The target was a PepSY domain-containing protein from Actinomycetaceae: MSWPHISVEIDQSHTIKTIISGLTTYLEAPTLAEARQKASAYIGQYATKLGRTLTVKVSDPEGKWTIKVAPDGTVSGLPTVKRSFFARKRSRHAR

The starting binder was a nanobody, numbered here sequentially along its chain: QVKLQESGGGLVQPGESLTLSCAVSVRISSFSSLGWYRQAPGKQREMVASITSSGSTAYLDSVKGRFTVSRDNTKNTVKLQMNSLKPEDTAIYYCNAANFEGWDSENYWGQGTQVTVSS

A model of the two together, with the target as the first chain:
Amino acid sequence: MSWPHISVEIDQSHTIKTIISGLTTYLEAPTLAEARQKASAYIGQYATKLGRTLTVKVSDPEGKWTIKVAPDGTVSGLPTVKRSFFARKRSRHAR
Amino acid sequence: QVKLQESGGGLVQPGESLTLSCAVSVRISSFSSLGWYRQAPGKQREMVASITSSGSTAYLDSVKGRFTVSRDNTKNTVKLQMNSLKPEDTAIYYCNAANFEGWDSENYWGQGTQVTVSS
């Protein structure tokens, strides 16, 4: 497990609990989709400060994930359950 | 084809203001978030300001209270009001639109507009 330890928990009310190296911050959003975006933006600022992509453990009402948050705002996630069909960003990655 | 076009950059003196504008070729209501990033020479691109479809905003700590992001769904534009500009704000500013599918983001970028604050 790489340092820093970063986790995000989003509850049914879309309250966002972020823990970065033992420091807890609470954020709120009106929907799950916006909670994910807001959490990602918050972690992204930290990724910029550290100059590297961060690995984050996430729990939300739809599952558990390991996500990567890059300084340029790019987020990618791997769910704990296997995906059953092809879902890629291959042709949509603009340069 | 999503296209983003920035405007409003330029050369200014410290303490002056600029308004950046970003015209988007599709309905901006279709994006999870819109915002502004900047990149100074030799540095990584960093988020400056973002705004969600519900109007919730986030800012880089060093610009809080000086910069304001806004959106106009009718005109399909995103704006960044930059007040009290400092030399450290000198950078290329990029408009960004993002969609989330689960925890995967799809990001779209403009070509950038230069902001230079003389020292």

In the starting model, the binder's CDR3 set Trp103 among target Ile10, Arg36, Ala39, Val58, Trp65 and Ile67, with a hydrogen bond to target Asp60. Binder Phe100 and Ser105 met target Val75, while CDR1 and CDR2 reached the target helix bearing Glu34 and Gln37. All structures and binding outcomes described here were computed, not measured.

The first step put leucine in place of Ala98, serine in place of Asp104 and aspartate in place of Glu106, all in CDR3, and predicted binding was reduced. Only Asp104 had held a steady contact, a hydrogen bond to the backbone of target Gly77, which the shorter serine did not keep.

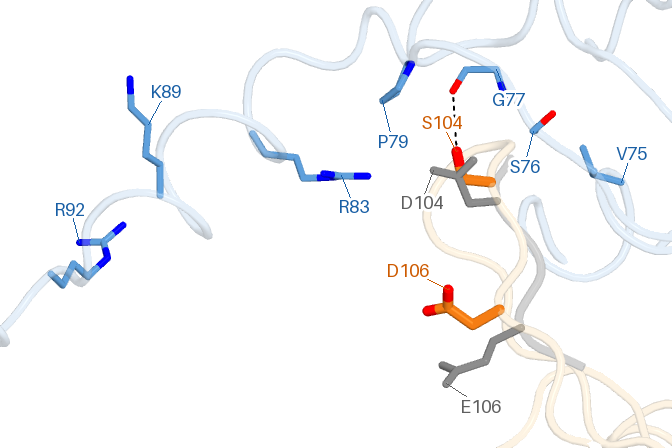
Serine in place of Asp104 and aspartate in place of Glu106 near target Val75 and Gly77, with old side chains gray, new ones orange and target residues blue. Only one of the repeated predictions is pictured each time, with dashes for its possible hydrogen bonds; a bond that most other predictions lack is treated as absent in the text.

Glutamate in place of Gly102, tyrosine in place of Asp104 and aspartate in place of Glu106 also ranked worse than the start. Glu102 formed a salt bridge with target Arg83 and Tyr104 lay against target Leu78 and Pro79, but the binder shifted and its Ser105 lost its hydrogen bonds to target Val75, perhaps outweighing those additions.

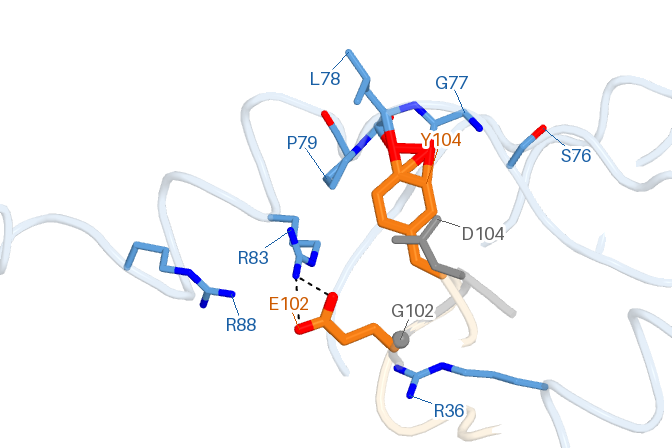
Tyrosine in place of Asp104 and glutamate in place of Gly102, near target Leu78, Pro79 and Arg83.

Phenylalanine in place of Tyr59 in CDR2 left predicted binding unchanged and was not kept. The tyrosine had only grazed target Gln45, so its hydroxyl probably contributed little.

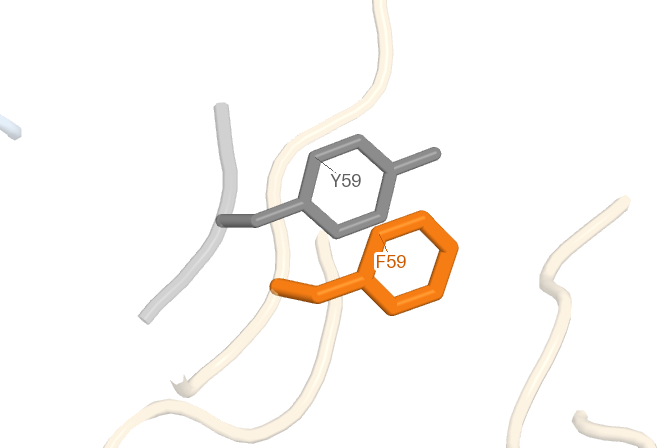
Phenylalanine in place of Tyr59, with no target residue close enough to draw.

With tyrosine in place of Ser53, glycine in place of Ser54 and aspartate in place of Ser56, the design scored below the start. Asp56 paired with target Lys38, but CDR2 gave up its side-chain hydrogen bonds to target Glu34, a carboxylate well suited to small hydroxyl donors.

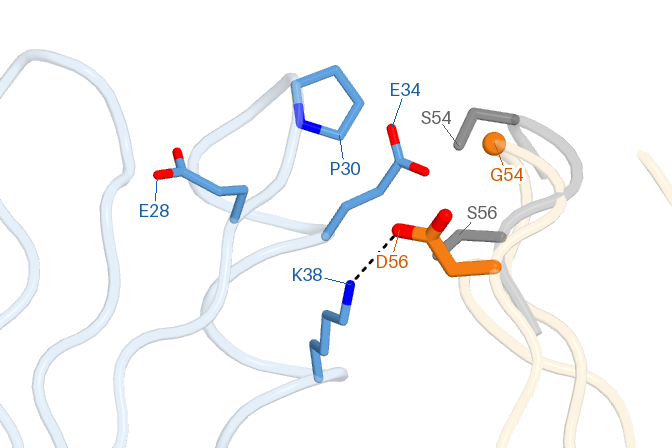
Glycine in place of Ser54 and aspartate in place of Ser56, near target Glu34 and Lys38.

Leucine in place of Ala58 in CDR2 strengthened the modelled interaction and gave the best design so far. Alanine had made no lasting contact, whereas leucine reached Ala41 and Tyr42 on the target helix, plausibly burying nonpolar surface beyond a methyl group's reach. Nearby CDR2 residues also gained contacts with target Pro30 and Glu34.

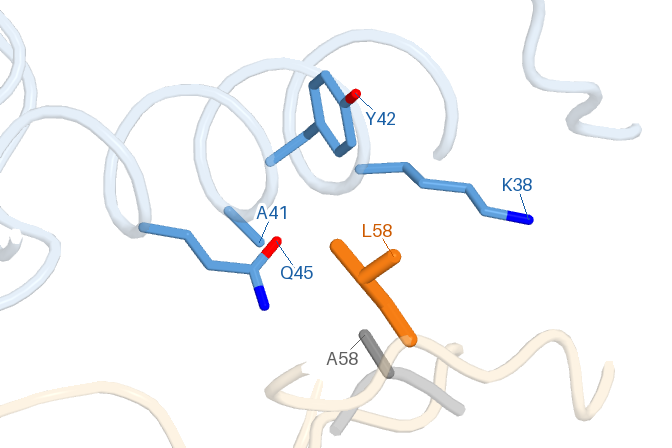
Leucine in place of Ala58, near target Lys38, Ala41 and Tyr42.

Aspartate in place of Thr52, also in CDR2, brought a further predicted gain and was carried forward. Threonine had hydrogen-bonded to target Glu34; aspartate instead rested against target Pro30 and formed a salt bridge with target Lys38. That pairing apparently outweighed both the like charge of Glu34 and the loss of binder Ser54's hydrogen bonds to it.

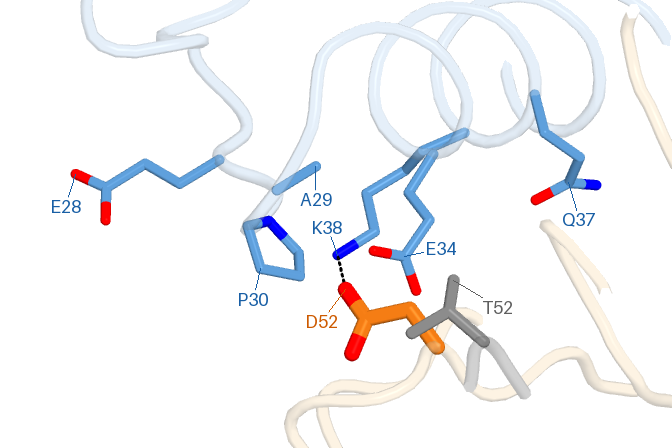
Aspartate in place of Thr52, near target Pro30, Glu34 and Lys38.

Alanine in place of Ser33 in CDR1 ranked about level with the best design so far and was set aside. It stayed against target Gln37 without the serine's hydrogen bond, suggesting that this bond was dispensable.

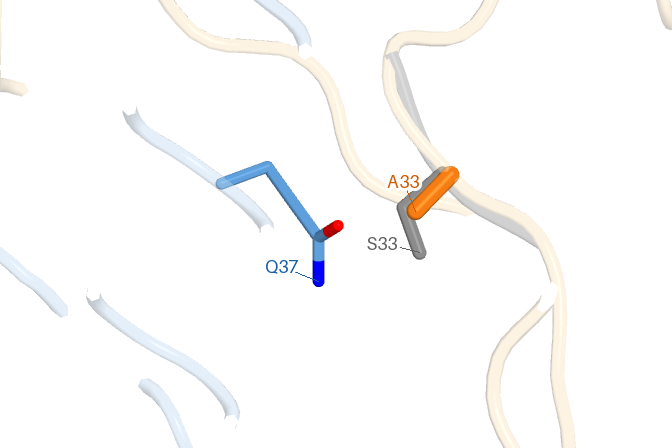
Alanine in place of Ser33, beside target Gln37.

The next step, isoleucine in place of Ser32, tyrosine in place of Ser33 and isoleucine in place of Tyr59, produced a large predicted loss. The bulkier CDR1 residues touched the same target residues as before, while hydrogen bonds to target Gln37 and Gln45 disappeared. These modest changes did not explain the size of the loss.

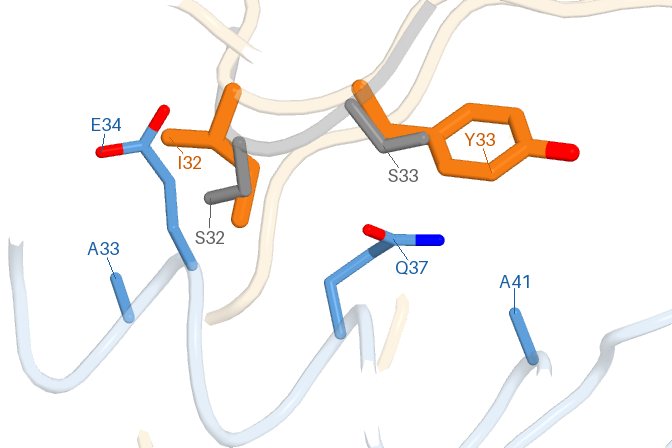
Isoleucine in place of Ser32 and tyrosine in place of Ser33, near target Ala33, Glu34 and Gln37.

Alanine in place of Ser33, glycine in place of Ser56 and leucine in place of Asn99 together improved predicted binding, and all were kept. Their own contacts explained little: Gly56 lacked the serine's hydrogen bond to target Lys38, and Leu99 in CDR3 merely brushed target Phe85. Elsewhere, binder Glu101 gained a salt bridge with target Arg88 and framework Tyr37 bonded to the backbone of target Asp72, although CDR3 lost some hydrogen bonds. The alanine had been neutral alone, and neither other swap was isolated.

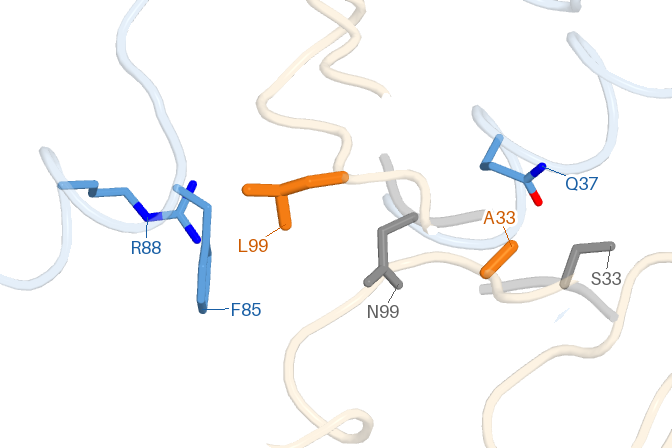
Alanine in place of Ser33 and leucine in place of Asn99, near target Gln37, Phe85 and Arg88.

Tryptophan in place of Leu99, leucine in place of Trp103 and phenylalanine in place of Glu106 scored far below the best design so far. The binder could not be placed reliably, so its new contacts were unknown. Removing Trp103 from its largely nonpolar pocket was a plausible cause.

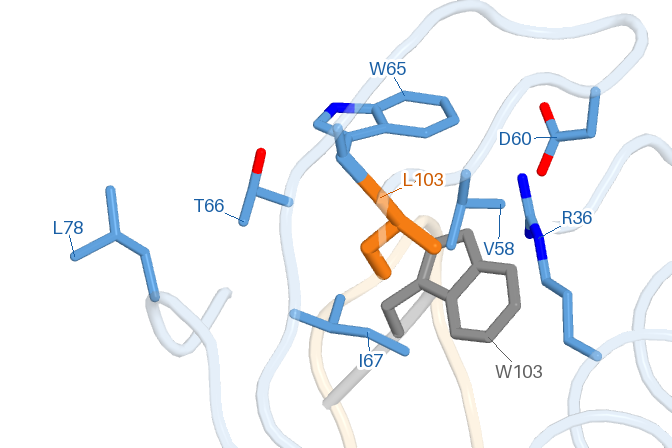
Leucine in place of Trp103, with target Val58, Asp60, Trp65 and Ile67.

With tryptophan in place of Gly102, the modelled interaction got weaker. Glycine had scarcely met target Arg36; the new ring took over the pocket and the bond to target Asp60, shifting the binder and drawing Trp103 off target Ile10 and Val58. The two tryptophans seemed to compete for one site.

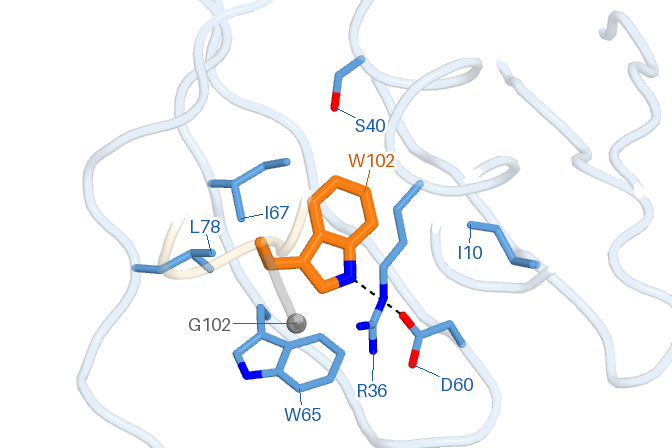
Tryptophan in place of Gly102 near target Ile10, Asp60 and Trp65, with the old binder laid onto the new pose.

Arginine in place of Ser53 ranked worse. Serine had hydrogen-bonded to target Glu34 through both backbone and side chain, whereas arginine hardly touched it despite their opposite charges. As the earlier tyrosine also lost its grip there, this CDR2 position probably suited a small residue.

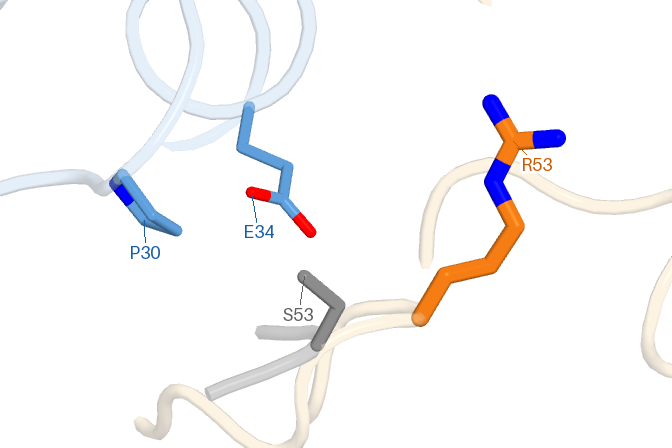
Arginine in place of Ser53, near target Pro30 and Glu34.

Phenylalanine in place of Val26, glutamate in place of Gly56 and tyrosine in place of Trp103 sharply reduced predicted binding. The binder docked differently, with Glu56 against target Trp3 and Tyr103 out of the pocket, beside target His5 and Lys57. Position 26 in CDR1 made no steady contact before or after.

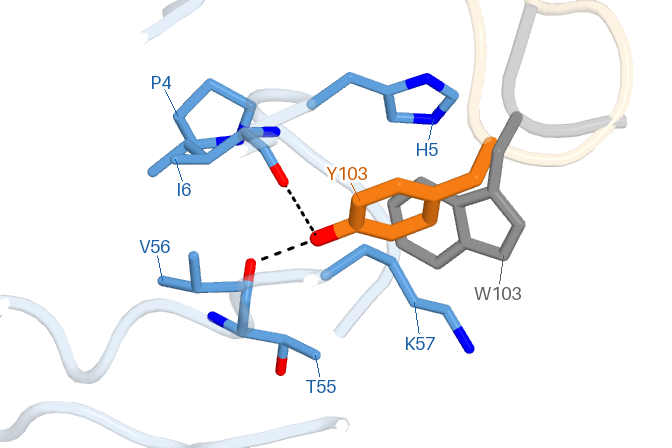
Tyrosine in place of Trp103 near target His5 and Lys57, with the old binder laid onto the new pose.

Threonine in place of Ser32, tyrosine in place of Gly102 and arginine in place of Trp103 gave a predicted loss. Thr32 kept the serine's contacts and added target Ala33. In a shifted pose, Tyr102 bonded to target Asp60 but met only part of the pocket, while Arg103 lay near target Arg83, where like charges may have repelled.

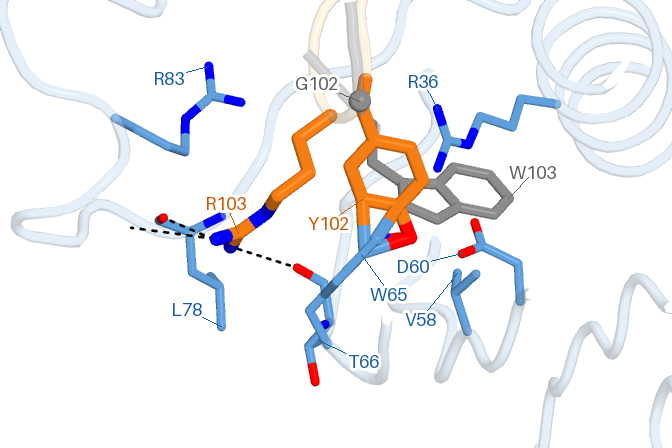
Arginine in place of Trp103 and tyrosine in place of Gly102, near target Asp60, Trp65 and Arg83.

A step with glutamine in place of Trp103, tryptophan in place of Asp104 and leucine in place of Asn107 ranked far worse. Gln103 made only a backbone hydrogen bond to target Arg36, and Leu107 leaned on target Thr74. Trp104 reached target Val58 and Ile67 without bonding to Asp60, and the binder shifted, pulling its Phe100 off target Arg36, Gln37 and Ser40. A neighbouring tryptophan appeared to be a poor substitute.

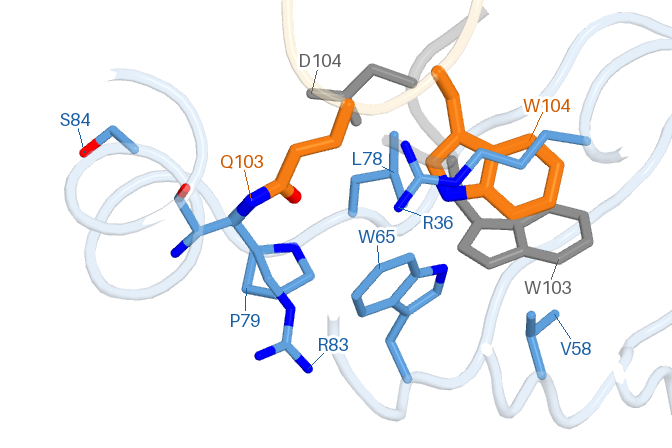
Glutamine in place of Trp103 and tryptophan in place of Asp104 near target Arg36, Val58 and Leu78, with the old binder laid onto the new pose.

Glycine in place of Leu58 weakened the modelled interaction. Packing against target Lys38, Ala41 and Tyr42 vanished with the side chain, supporting the inference that leucine helped by reaching a surface that alanine and glycine could not.

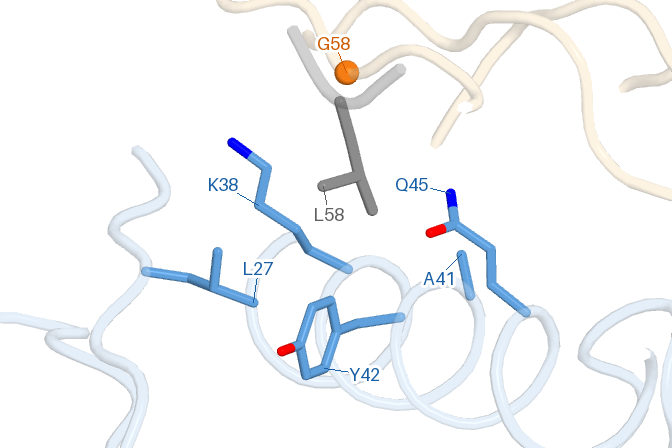
Glycine in place of Leu58, near target Lys38, Ala41 and Tyr42.

The best design overall came from the ninth step and ranked far better than the start, with a confidently predicted interface. It carried alanine in place of Ser33, aspartate in place of Thr52, glycine in place of Ser56, leucine in place of Ala58 and leucine in place of Asn99.

Its sequence was: QVKLQESGGGLVQPGESLTLSCAVSVRISSFSALGWYRQAPGKQREMVASIDSSGGTLYLDSVKGRFTVSRDNTKNTVKLQMNSLKPEDTAIYYCNAALFEGWDSENYWGQGTQVTVSS

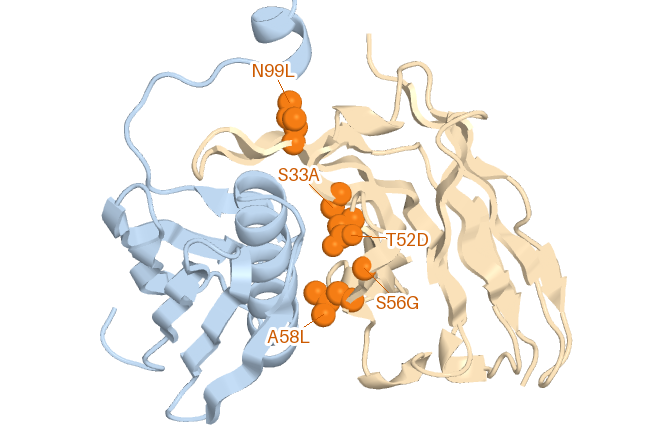
The whole final complex, with the target pale blue, the binder pale orange and side chains that differ from the start as orange spheres.

The predictions favored a binder anchored by tryptophan at position 103, whose broad ring could fill the pocket lined by target Ile10, Arg36, Val58, Trp65 and Ile67 while donating a hydrogen bond to Asp60. Every design lacking it ranked worse, though each carried other swaps too. Binder Phe100 and Ser105 flanked this anchor at target Val75. Along the target helix, the models preferred a nonpolar side chain of leucine's reach at binder position 58, aspartate at 52 facing target Lys38, and a small hydrogen-bond donor at 53 facing target Glu34. They disfavored large residues at binder positions 102 and 104, bulk at 53 and, less certainly, bulk at 32 and 33. New salt bridges did not by themselves ensure a predicted gain, and every step that moved the binder from its pose ranked worse.